Side-chain swaps in an antibody Fv against an acyl carrier protein

The target, an acyl carrier protein from Microbacteriaceae: MADRAQFLSFLEEILEAPGGSVAFESDLEELGWDSLSDLGFIAGVDERFGKTVDPERLAESETPNDLYTLVFG

The starting Fv: VH: EVQLLESGGGLVQPGGSLRLSCAASGFTFSDHSMSWVRQAPGKGLEWVSTIHKDGITTYDAESVKGRFTISRDNSKNTLYLQMNSLRAEDTAVYYCAKKTLVIINYRIVIWFDPWGQGTLVTVSS VL: QSALTQPRSVSGSPGQSVTISCTGTRSDVGGYKSLSWYQQHPGKAPKVIIYDVSNRPSGVPDRFSGSKSGNTASLTISGLQAEDEADYYCSAVRGPIILFGGGTKVTVL

Computed backbone of the complex, before any changes:
């Protein structure tokens, strides 16, 4: 399983956000999460963790914790 | 071709129960999340409940939480709504609707198509 | 408390254009959010006429068009015809929650 810190780093890469700026309880929309972020997440999860993201569950996600649970949960 | 047909509506007293069914045909039922949407007489559309294609994950509107239970049987292509502790404000036509999801231009796009013709629930003393 | 706000009614004469607005928050309507429009004739089920802001399903006439600017989506019916007299609802998805506007009655004079 991925380290939780590694996962937040991955999200920061997708968002092009400063290190430490994303927390598990953050609001993805307030962080600037958009359709390109969705694409980057789907591709990155496949590439890094070998998992297929359900787009419906991704669309329902509101926090980084939701995203972590979607992949590893 | 693609069809949704609701049944089970009727007249019931406050505090009573009804179970609605929605028979699906013309598409792979198990691939789609399904929703109930209701419309009180002379009023607008109000989302009631959604069940995920996995048959386990559900979401309910606050107004019905704890009283209504959405379920599905993928082997019978049927969606259900168990309605308990019914109140006058639950009087409405209840529609089932298929959640359609595609990816267009790198975006996840969701809408409801098709809808059934609805079944009327009347809660009155 | 993010409701989708629509006018109660709009009217036009045959051949004219009418526009129905749907205003919500940035979270519900703004950004990259998917928004759809449904037409409902009296006694009938709703039918999708626009999805993802501006796309028409097969079989929907091209006189129906959709757009979005800021936090307001718009449905325009050009070349208004008698059969366009119906109620129209906008809809947005907020996570697992489905939002509907209050509906707009279109009257053809």

The site is a largely helical, acid-rich surface. One stretch runs from Asp54 to Glu62 and includes the basic Arg57, and another runs from Asp27 to Leu39. Antibody residues carry H: or L: for the heavy or light chain, target residues have no prefix, and numbering is sequential along each chain. All structures and binding changes here are computed, and none has been checked by measurement. Each trial alters the reference, meaning the best design so far.

Trial 1. H:Thr57→Glu replaces a CDR-H2 threonine that lies against Arg57 and hydrogen-bonds to it. The variant's predicted affinity stays about level with the reference, which stands. The glutamate forms a salt bridge with Arg57, while H:Tyr59 loses its packing against Glu60. An exposed ion pair may barely repay the cost of shedding water.

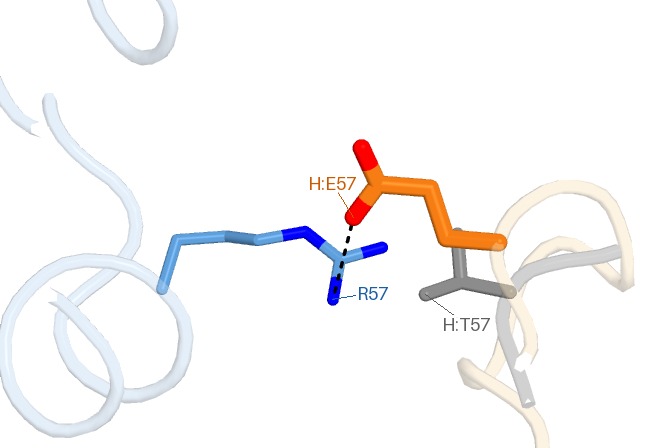
H:Thr57→Glu beside Arg57, with the old side chain gray, the new one orange and the target blue. Here and below, any dashes link polar atoms that lie close in one sampled model; only those that persist from model to model count as bonds in the text.

Trial 2. L:Ser27→Ala removes a CDR-L1 hydroxyl from a residue that only grazes Glu29. The swap makes little difference to predicted binding and is set aside. Alanine rests against Glu29, and L:Tyr32 reaches Leu36, but these additions seem too small to matter.

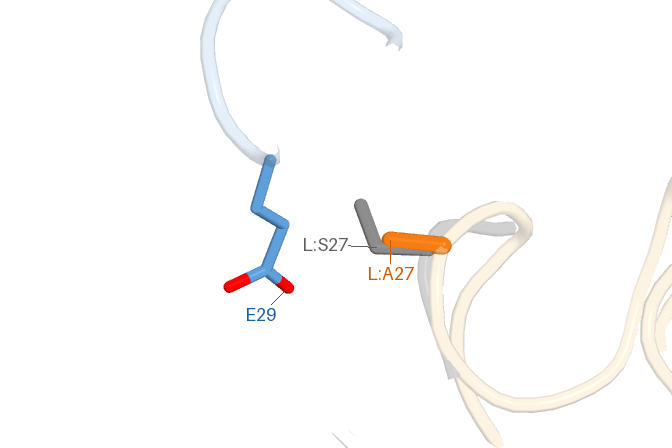
L:Ser27→Ala near Glu29, with the old binder laid onto the new pose.

Trial 3. H:Ser33→Pro/H:Tyr106→Trp changes a CDR-H1 serine that hydrogen-bonds to Glu56 and a CDR-H3 tyrosine that leans on Leu39. The pair weakens predicted binding and is dropped. The complex cannot be modelled reliably. Proline lacks the serine's hydroxyl and tryptophan needs more room, so either could be responsible.

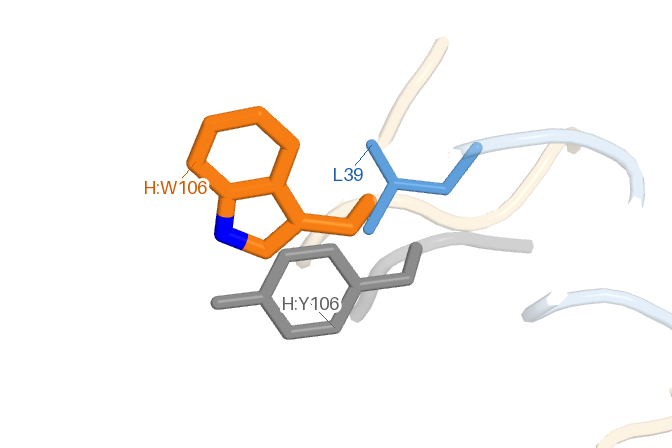
H:Tyr106→Trp with the target's Leu39.

Trial 4. H:Thr57→Ile returns to the threonine that touches and hydrogen-bonds to Arg57. The modelled interaction gains strength, and the variant becomes the reference. Isoleucine gives up the hydrogen bond but stays against Arg57. Since glutamate brought no gain, this position probably profits more from covering the arginine's hydrocarbon stem than from pairing with its charge.

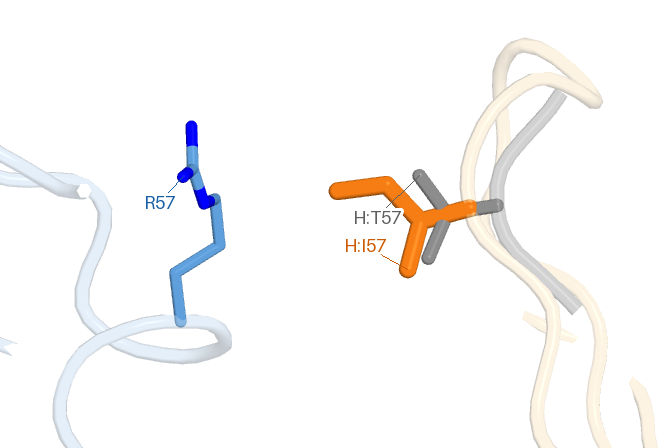
H:Thr57→Ile with the target's Arg57.

Trial 5. L:Lys33→Arg alters a CDR-L1 lysine that paired with Glu29 in the starting model but has no stable partner in the reference. Against the target, the arginine form is predicted to perform better, and it is carried forward. It only brushes Ala59, but the L:Ser27 backbone now hydrogen-bonds to Glu29 and L:Tyr32 meets Ser35. The benefit may come from a better-seated loop.

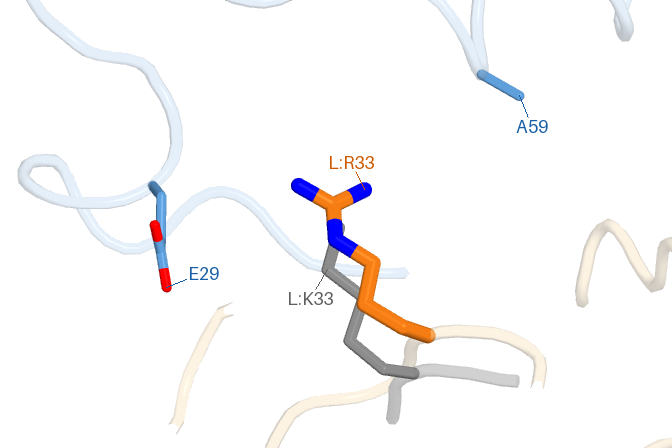
L:Lys33→Arg with Glu29 and Ala59.

Trial 6. H:His52→Tyr/H:Ile110→Val changes a CDR-H2 histidine that touches Arg57 and hydrogen-bonds to Glu60, along with a CDR-H3 isoleucine at the edge of Ala59. In this variant, the predicted interaction is greatly weakened, so the reference stands. No dependable pose emerges. Tyrosine may be too large for the histidine's place, though the valine's share is unknown.

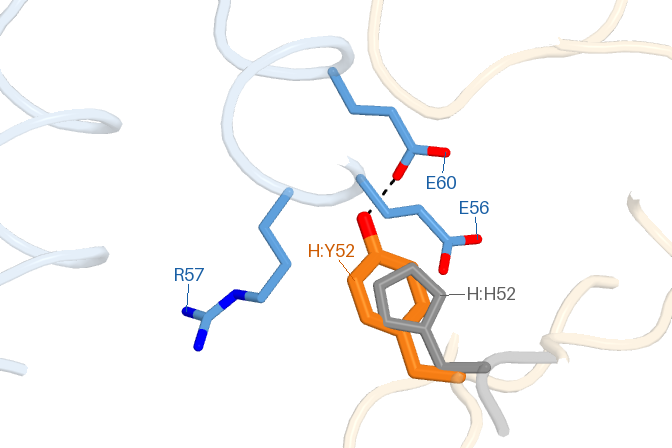
H:His52→Tyr with Glu56, Arg57 and Glu60.

Trial 7. L:Ser27→Tyr/L:Arg94→Lys replaces the serine now hydrogen-bonded to Glu29 and a CDR-L3 arginine without a regular partner. The variant's predicted affinity rises above the reference, and both swaps are kept. The tyrosine lies across Glu29 and Glu30, hydrogen-bonding to the latter, and the lysine forms a salt bridge with Glu62. L:Arg33 also pairs with Asp38 and settles against Ala59, while H:His52 gains contact with Glu56. Broader engagement of the acids is a plausible cause, but neither swap can be credited alone.

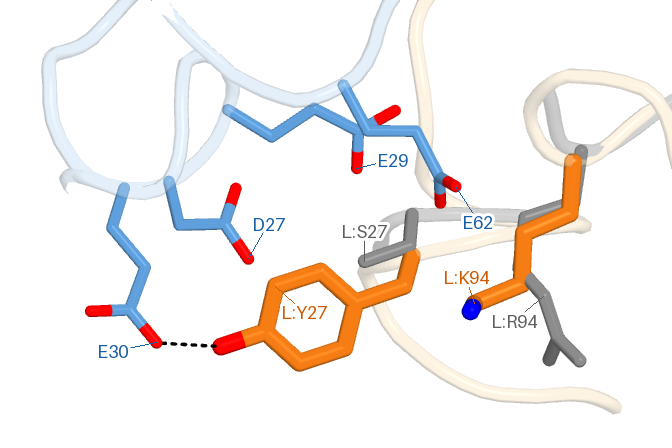
L:Ser27→Tyr/L:Arg94→Lys with Asp27, Glu29, Glu30 and Glu62.

Trial 8. H:Arg107→Asn/L:Arg33→His exchanges a CDR-H3 arginine that skims Ser35 and the light-chain arginine that engages Asp38 and Ala59. The change hurts predicted binding and is discarded. Asparagine hydrogen-bonds to Ser35 and histidine to Glu29, but the Asp38 and Glu62 salt bridges disappear, as does the hydrogen bond from L:Tyr27 to Glu30. Neutral hydrogen bonds may be poor substitutes for positive charge here, although the two swaps are not separated.

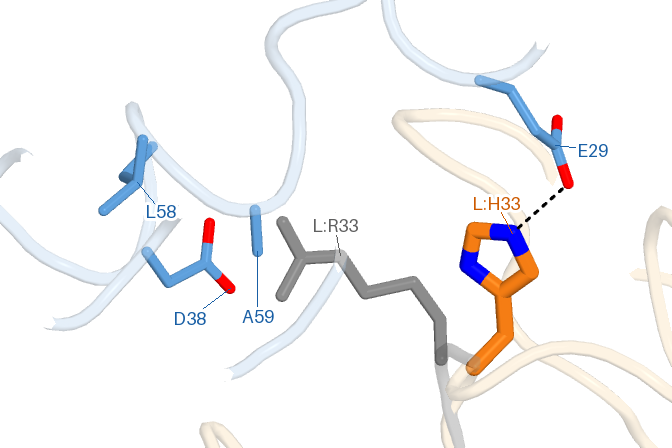
L:Arg33→His with Glu29, Asp38, Leu58 and Ala59.

Trial 9. H:Ile56→Asp puts a charge at a CDR-H2 position with no lasting target contact. It leaves predicted binding essentially as it is, and is not adopted. The aspartate finds no partner either, which probably explains the indifference.

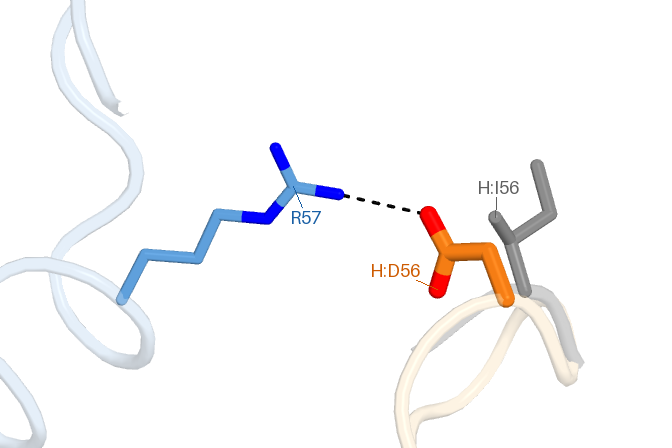
H:Ile56→Asp with the target's Arg57.

Trial 10. H:Arg107→Lys/L:Tyr32→Leu changes the arginine bordering Ser35 and a CDR-L1 tyrosine that covers Trp33, Asp34 and Ser35. The modelled interaction keeps roughly the strength of the reference, which is retained. Lysine preserves the charge and the faint touch on Ser35. Leucine makes no persistent contact, and L:Tyr27 loses Glu29 and Glu30. The contacts do not explain why these losses cost so little.

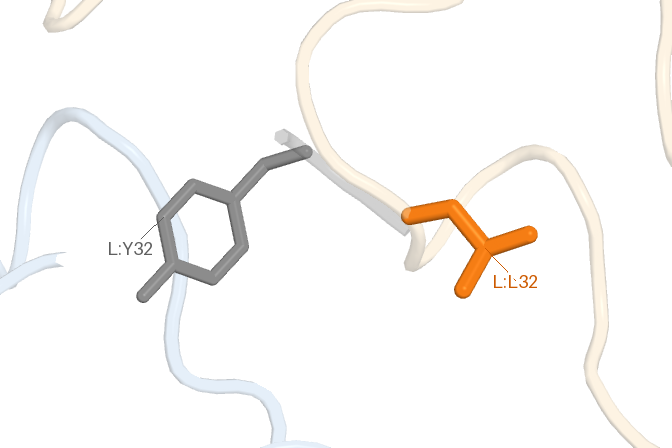
L:Tyr32→Leu, with the old binder laid onto the new pose and no target residue near enough to draw.

Trial 11. L:Lys94→Val/L:Gly95→Arg replaces the lysine paired with Glu62 and the adjacent glycine, which lightly touches Ala59, Glu60 and Glu62. This form is predicted to perform far worse than the reference and is abandoned. The new arginine bridges to Asp27 and Glu29 and lies against Glu62, but valine has no partner, and L:Arg33 loses Asp38 and Ala59. A bulky residue in the glycine's place may displace the light-chain loops, though removing the lysine could matter as much.

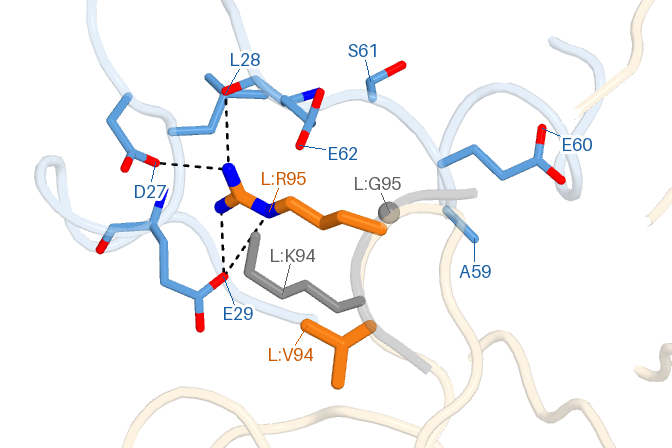
L:Lys94→Val/L:Gly95→Arg with Asp27, Glu29 and Ala59 to Glu62.

Trial 12. H:His52→Arg lengthens the residue that sits against Glu56 and hydrogen-bonds to Glu60. In this variant, the predicted interaction is weakened, and histidine stays. Arginine forms a salt bridge with Glu60 but brings its charge close to Arg57. H:Ile57 loses Arg57, and the light chain's bonds to Glu30 and Glu62 also go. Repulsion probably contributes, and so may size, which would fit the earlier tyrosine variant too.

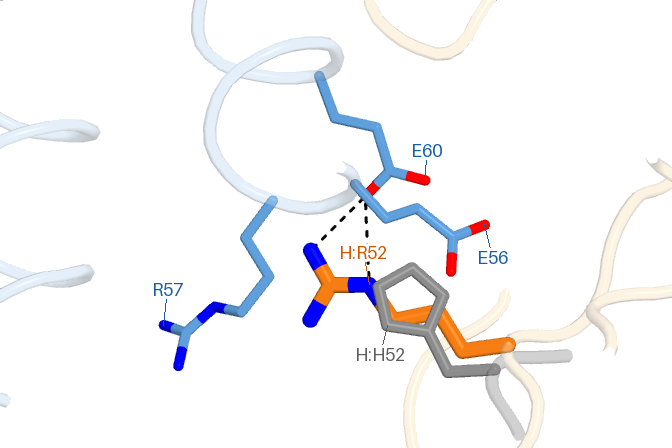
H:His52→Arg with Glu56, Arg57 and Glu60.

Trial 13. H:Lys99→Tyr replaces the CDR-H3 lysine that forms salt bridges with Glu56 and Glu60. The variant's predicted affinity sinks far below the reference, so the lysine is kept. Tyrosine still touches Glu56 but offsets neither charge, while H:Ile108 loses Ala59 and L:Lys94 loses Glu62. The clustered glutamates appear to need a cation here.

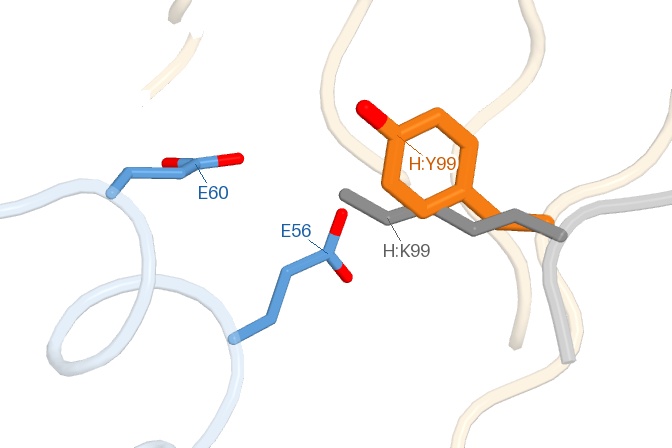
H:Lys99→Tyr with Glu56 and Glu60.

Trial 14. H:Ile110→Trp enlarges the CDR-H3 residue on the fringe of Ala59. The swap helps predicted binding and enters the reference. Tryptophan itself makes no consistent target contact. Elsewhere, L:Tyr27 reaches Asp27 and L:Arg33 hydrogen-bonds to the Ala59 backbone, while H:Tyr59 leaves Glu60 and H:Lys99 loses packing against Glu56 but keeps its salt bridges. The ring may brace nearby loops, but the contacts offer no clear explanation.

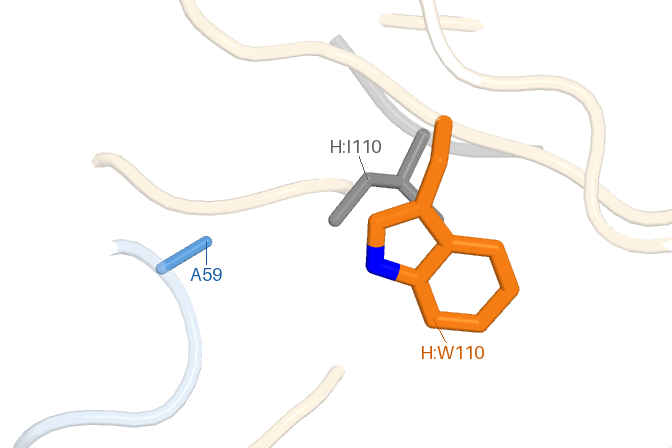
H:Ile110→Trp with the target's Ala59.

Trial 15. H:Lys53→Ser shortens a CDR-H2 lysine that bridges to Asp54 and Glu56. Predicted binding is left about as it is, and the reference is unchanged. Serine has no stable contact, and L:Tyr27 slips off Asp27. Unlike those of H:Lys99, these salt bridges seem to add little, perhaps because water competes for them more readily.

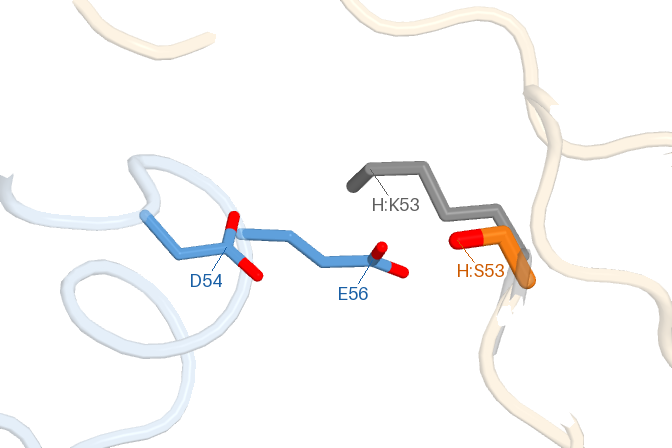
H:Lys53→Ser with Asp54 and Glu56.

Trial 16. H:Lys99→Pro/L:Tyr27→Lys changes the lysine paired with Glu56 and Glu60 and the tyrosine spanning Asp27, Glu29 and Glu30. The predicted interaction loses a great deal of strength, and the variant is dropped. Its pose is too uncertain to assign contacts. Losing the charge at H:99 is a likely cause, as in trial 13, but proline's backbone constraint and the light-chain swap may contribute.

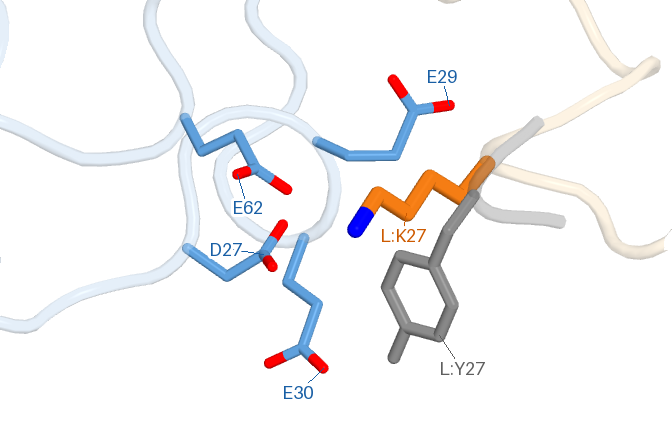
L:Tyr27→Lys with Asp27, Glu29, Glu30 and Glu62, the variant laid onto the earlier design's pose.

The best design overall comes from trial 14 and carries H:Thr57→Ile/H:Ile110→Trp/L:Ser27→Tyr/L:Lys33→Arg/L:Arg94→Lys. It is predicted to bind far better than the start, with a confidently modelled interface.

Its sequence: VH: EVQLLESGGGLVQPGGSLRLSCAASGFTFSDHSMSWVRQAPGKGLEWVSTIHKDGIITYDAESVKGRFTISRDNSKNTLYLQMNSLRAEDTAVYYCAKKTLVIINYRIVWWFDPWGQGTLVTVSS VL: QSALTQPRSVSGSPGQSVTISCTGTRYDVGGYRSLSWYQQHPGKAPKVIIYDVSNRPSGVPDRFSGSKSGNTASLTISGLQAEDEADYYCSAVKGPIILFGGGTKVTVL

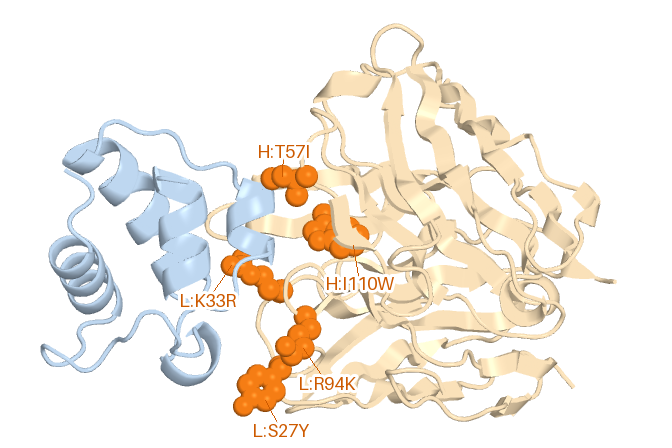
The final complex, with the target pale blue, the binder pale orange and side chains that differ from the start as orange spheres.

For this target, the predictions favor positive charges placed against particular acids: H:Lys99 at Glu56 and Glu60 most clearly, along with L:Arg33 at Asp38 and L:Lys94 at Glu62. Around Arg57 they favor a compact histidine at H:52 and a nonpolar isoleucine at H:57. Tyrosine at L:27, introduced together with L:Lys94, covers the acids from Asp27 to Glu30, and tryptophan at H:110 seems to help indirectly. H:Leu101, H:Ile103 and H:Ile108, never varied, supply nonpolar contact around Pro55, and H:Tyr106 meets Leu39. The models tolerate the swaps tried at H:53 and H:56.

The predictions argue against removing the charge at H:99 or placing a long cation at H:52 beside Arg57. On the weaker evidence of paired swaps, they also discourage proline at H:33, histidine at L:33 and bulk at L:95. Even on this acidic surface, a new salt bridge is no guarantee of better predicted binding, especially when established contacts are lost along the way.